# Side-chain swaps in a minibinder against a DUF5808 protein

The target is a DUF5808 domain-containing protein from Actinomycetota.

Target sequence: MAAQERRRRRVARFWRALVLALVAASVIQELRKDPADREWHDSLFGVVPYDFRRPTAARFRAAVWSPDDPRLLTPRAYGVGWTLNFGRLVRLVTRPD

Starting binder: HFLIHFAYYLHISIPIMAEIIEYKKKKIEEKYREYKRRVEEGGPPEEIEELLEDIIDDEEDLYLDILTLLLLLIMYEIVLENQ

Every structure and binding outcome here is computed, with no measurement behind it.

## Trial 1: Thr53, Pro57, Ala60

The starting binder, our first template, receives threonine in place of Glu53, proline in place of Asp57 and alanine in place of Glu60. These acids form salt bridges with target Arg6, Arg13 or both.

Here the swaps sharply lower predicted binding. No reliable complex emerges, plausibly because charge pairs disappear and proline disrupts the second helix.

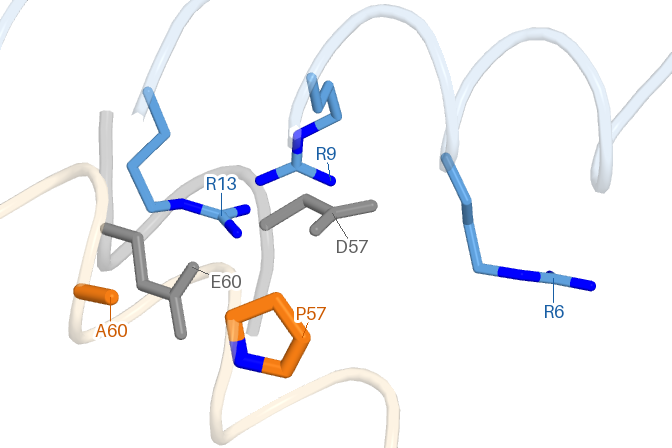
Binder Pro57 and Ala60 (orange) replace Asp57 and Glu60 (gray), with target Arg6, Arg9 and Arg13 in blue. In every panel, a dashed line is a polar contact in that particular model; the text counts only contacts that most of the models share.

## Trial 2: Gln77

The binder takes glutamine in place of Glu77, which has no lasting target contact.

The change seems to do nothing to predicted affinity, so the template stays. Glutamine finds no partner either, suggesting this charge is dispensable.

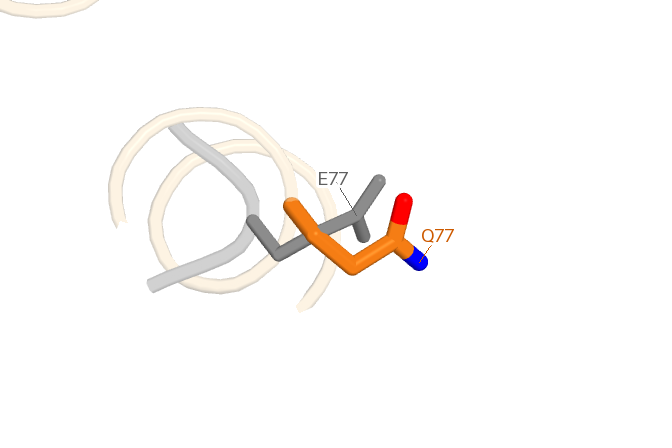
Glutamine in place of Glu77, with the old binder overlaid on the new pose.

## Trial 3: Gln17, Val67, Phe79

This trial puts glutamine in place of Met17, valine in place of Leu67 and phenylalanine in place of Val79. Only Leu67 reaches the target, grazing its Leu20.

This binder is expected to bind more avidly than the template, and replaces it. Gln17 brushes target Arg16, Val67 rests against target Leu20, and Phe79 lies against target Arg54 and Pro55. Binder Leu3, Glu50 and Met75 gain interactions with target Pro55, Arg6 and Tyr78, respectively. Added packing probably helps, though no single swap can be credited.

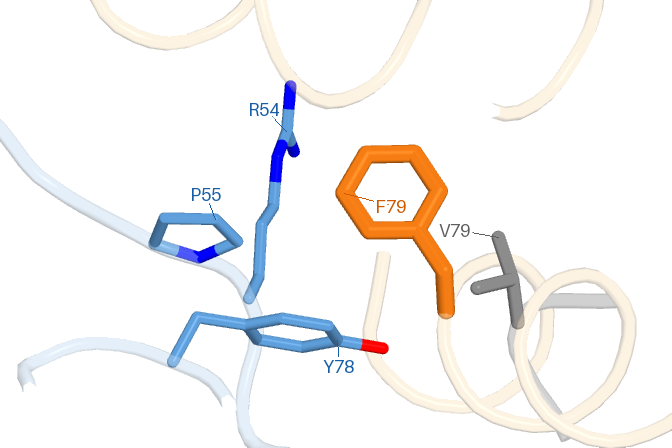
Phenylalanine in place of Val79, beside target Arg54, Pro55 and Tyr78.

## Trial 4: Asn57, Phe60, Ile64

Next come asparagine in place of Asp57, phenylalanine in place of Glu60 and isoleucine in place of Leu64. Both acids pair with target Arg13, while Leu64 nestles among target Arg13, Arg16, Ala17 and Leu20.

Here the swaps greatly lower computed binding. The binder has no dependable placement, perhaps because two charges vanish and isoleucine branches differently from leucine.

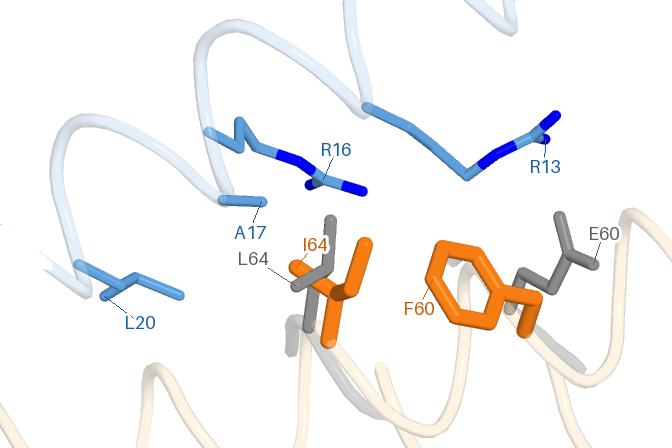
Binder swaps to Ile64 and Phe60, with target Arg13, Arg16, Ala17 and Leu20.

## Trial 5: Met64

Methionine in place of Leu64 alters that same packing site alone.

The change seems to hurt predicted binding. Methionine keeps target Arg16 and Ala17 but loses Arg13 and Leu20, and binder Glu50 loses its salt bridge. An unbranched chain may fill this spot less well.

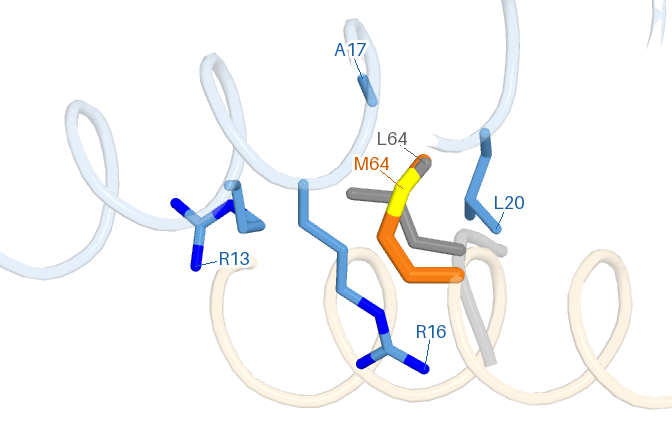
Methionine in place of Leu64, with target Arg13, Arg16, Ala17 and Leu20.

## Trial 6: Leu75

The second helix takes leucine in place of Met75, which leans on target Tyr78.

The binder with leucine is predicted to bind more avidly, and becomes the template. Leu75 meets target Phe52 instead, where a less flexible hydrophobic chain may settle more easily. Binder Glu50 again loses its bridge to target Arg6, so that pair appears inessential.

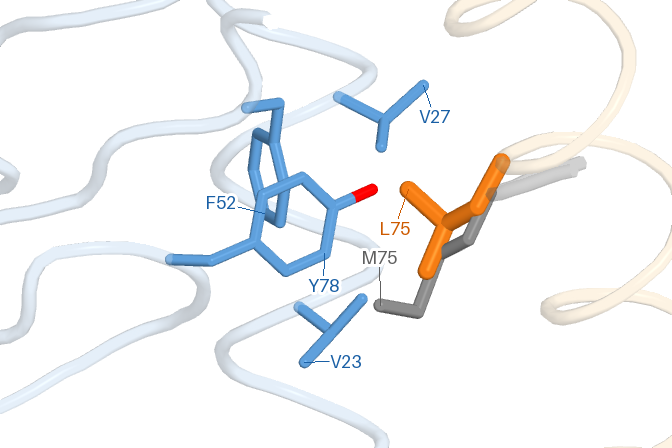
Leucine in place of Met75, with target Val23, Val27, Phe52 and Tyr78.

## Trial 7: Gln3

The first helix takes glutamine in place of Leu3, which touches target Arg54 and Pro55.

Here the swap raises modelled binding and is kept. Gln3 stays against target Arg54, while binder Phe79 gains a backbone hydrogen bond to that arginine and packing against target Pro55. The benefit may therefore be partly indirect.

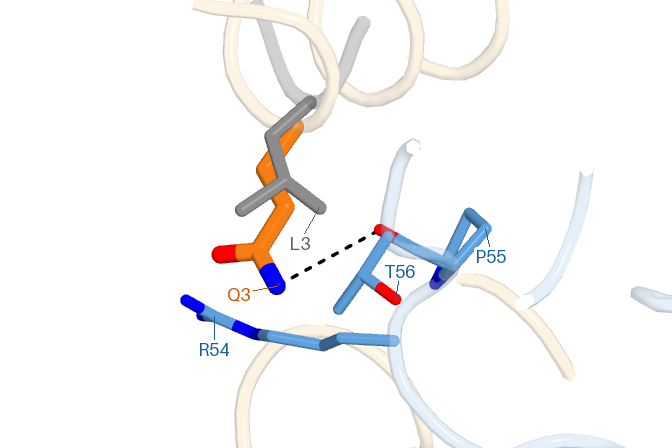
Glutamine in place of Leu3, beside target Arg54, Pro55 and Thr56.

## Trial 8: Ser3, Lys29, Gly60, Met75

This trial combines serine in place of Gln3, lysine in place of Glu29, glycine in place of Glu60 and methionine in place of Leu75. Glu29 has no regular partner; the others meet target Arg54, Arg13 and Phe52, respectively.

The changes seem to hurt predicted binding badly. Ser3 hydrogen-bonds to target Arg54 and Met75 retains target Phe52, but Gly60 only skims target Arg13, and binder Asp57 and Phe79 lose contacts. The missing salt bridge and glycine's flexibility are plausible causes.

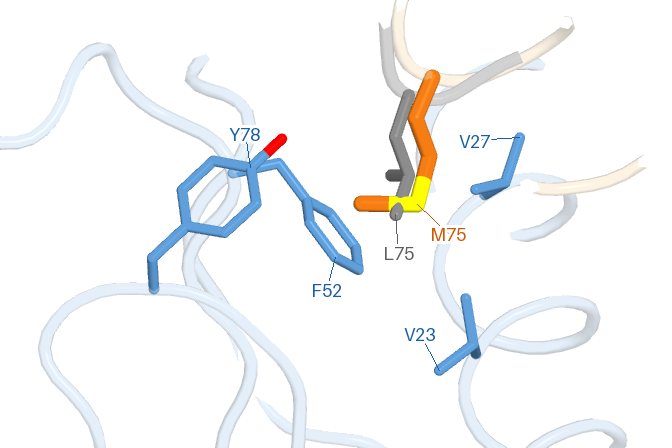
Methionine in place of Leu75, with target Val23, Val27, Phe52 and Tyr78.

## Trial 9: Val2, Tyr60, Tyr64

The swaps are valine in place of Phe2 and tyrosine in place of both Glu60 and Leu64. Phe2 covers target Pro55, Thr56 and Ala57; the other two share target Arg13.

This binder is expected to bind far less avidly than the template. Val2 misses target Ala57, Tyr64 misses target Leu20, and Tyr60 touches target Arg13 without a salt bridge. Aromatic bulk apparently cannot make up for the lost charge and fit.

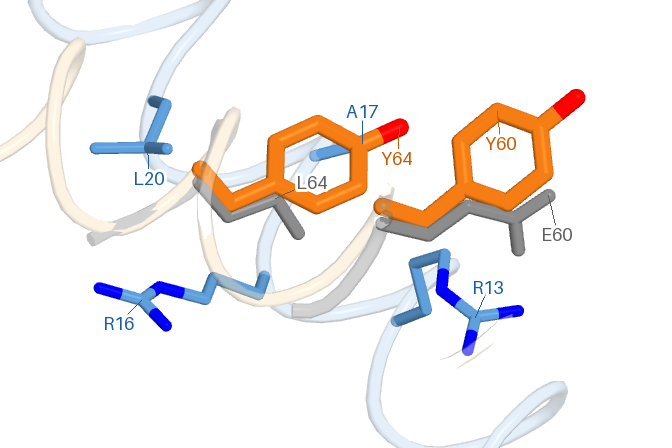
Tyrosines in place of Leu64 and Glu60, with target Arg13, Arg16, Ala17 and Leu20.

## Trial 10: Ile2, Trp61, Glu82

Now come isoleucine in place of Phe2, tryptophan in place of Asp61 and glutamate in place of Asn82. Phe2 sits on the target's Pro55 stretch, Asp61 bridges target Arg9 and Arg13, and Asn82 contacts target Trp40 and Arg54.

Here the swaps steeply lower predicted binding. No trustworthy pose results; a bulky, neutral ring between two arginines is one possible cause.

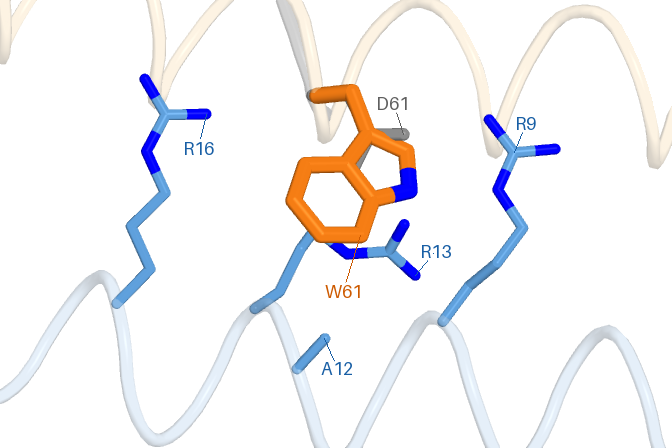
Tryptophan in place of Asp61, overlaid on the earlier pose with target Arg9, Arg13 and Arg16.

## Trial 11: Tyr2, Glu65, Ile82, Tyr83

The binder takes tyrosine in place of Phe2 and Gln83, glutamate in place of Asp65 and isoleucine in place of Asn82. Their target partners include Pro55, Arg54, Arg16 and Trp40, respectively.

The changes seem to hurt computed affinity severely. Glu65 keeps its salt bridge and Tyr83 hydrogen-bonds to the target backbone from Phe52 to Arg54. However, Tyr2 disengages, and binder positions 64, 79 and 82 lose backbone hydrogen bonds, which may outweigh those gains.

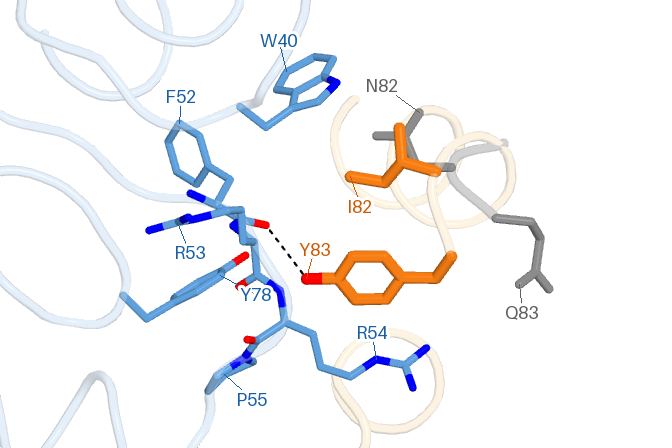
Binder swaps to Tyr83 and Ile82 near target Trp40, Phe52, Arg53 and Arg54, with the old binder overlaid on the new pose.

## Trial 12: Ala83

Alanine in place of Gln83 trims a terminal residue resting on target Arg54.

This binder is predicted to bind about as avidly as the template, which stays. The contact disappears, so it probably contributes little.

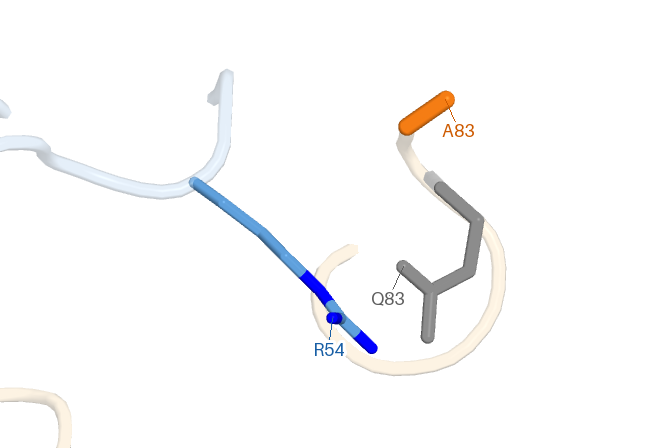
Alanine in place of Gln83, near target Arg54.

## Trial 13: Glu45

The second helix takes glutamate in place of Pro45, which lies away from the target.

Here the swap keeps predicted binding steady and is not retained. Glu45 also finds no partner, suggesting that an acid needs placing near the target's arginines to help.

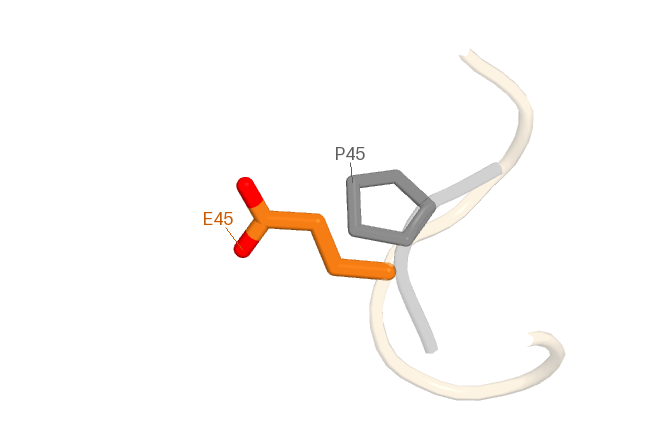
Glutamate in place of Pro45, with no target residue nearby.

## Trial 14: Met10, Arg24, Met68, Ala83

This trial puts methionine in place of Leu10 and Thr68, arginine in place of Lys24 and alanine in place of Gln83. Thr68 hydrogen-bonds to target Arg16 and Gln83 touches target Arg54; the others lack stable contacts.

The changes seem to help predicted binding, and all enter the template. Met68 settles against target Leu20, Met10 grazes target Tyr78, and binder Phe2 reaches target Phe60. Extra hydrophobic packing may outweigh Arg24's proximity to the similarly charged target Arg9. Only Ala83 has been tried alone, without effect, so the credit cannot be assigned.

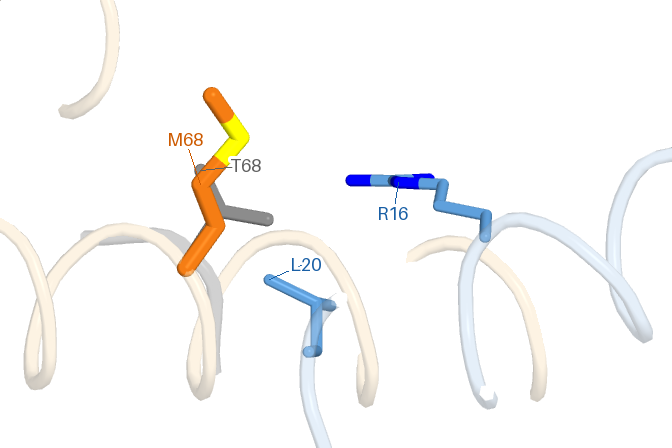
Methionine in place of Thr68, beside target Arg16 and Leu20.

## Trial 15: Lys33

The first helix takes lysine in place of Arg33, which sits outside the interface.

The binder with lysine is expected to bind about as avidly as the template, which stays. Lysine likewise has no target contact and preserves the charge, probably explaining the tie.

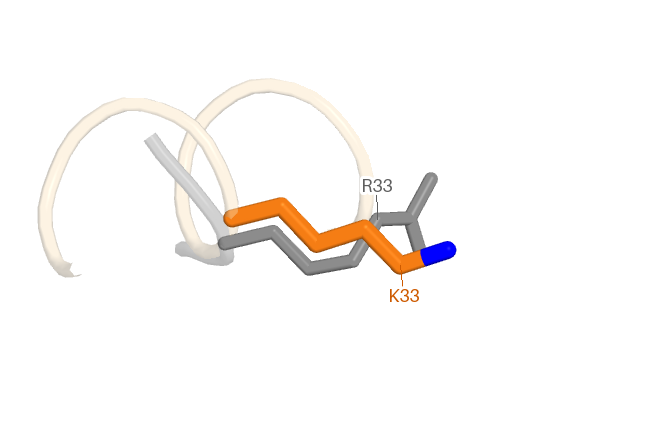
Lysine in place of Arg33, with no target residue nearby.

## Trial 16: Leu53, Ala60, His79

The swaps are leucine in place of Glu53, alanine in place of Glu60 and histidine in place of Phe79. The acids pair with target Arg6 and Arg13; Phe79 covers target Arg54 and Pro55.

Here the swaps lower modelled binding. Leu53 and Ala60 still touch their arginines, and His79 hydrogen-bonds to target Tyr78 and the target's Phe52 backbone. Binder Glu50 regains its salt bridge, while binder Gln3 loses a hydrogen bond to target Pro55. The gains probably fail to repay the lost charge pairs and Pro55 contacts.

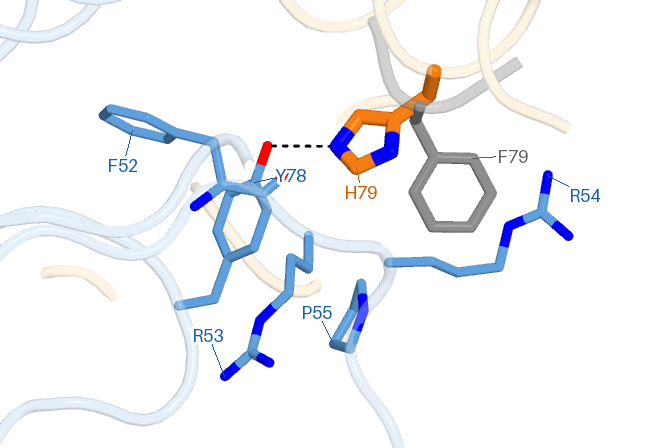
Histidine in place of Phe79, with target Phe52, Arg54, Pro55 and Tyr78.

## What this target wants

The best design is the template from trial 14, predicted to bind far better than the start, with a confidently modelled interface.

Final binder: HFQIHFAYYMHISIPIQAEIIEYRKKKIEEKYREYKRRVEEGGPPEEIEELLEDIIDDEEDLYLDIVMLLLLLILYEIFLENA

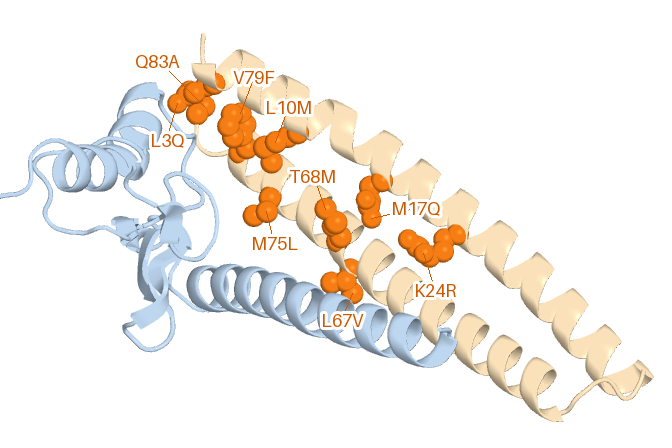
The whole complex, with the target pale blue, the binder pale orange and changed side chains as orange spheres.

The predictions favor acids at binder positions 53, 54, 57, 58, 60, 61 and 65, facing target Arg6, Arg9, Arg13 and Arg16. Every trial that removes charge from this row fares worse, although each includes other swaps.

Further along the helix, they favor hydrophobic side chains: leucine at 64, then Val67, Met68 and Leu71 around target Leu20, Leu75 against target Phe52, and Ile78 against target Trp40. Around target Arg54 and Pro55, they favor binder phenylalanines at 2, 6 and 79, with glutamine at 3. Single swaps directly support binder Gln3, Leu64 and Leu75; the rest is inferred from contacts and combined swaps.

The predictions argue against neutralizing the acidic row, putting proline or glycine in it, or replacing binder Phe2 or Leu64.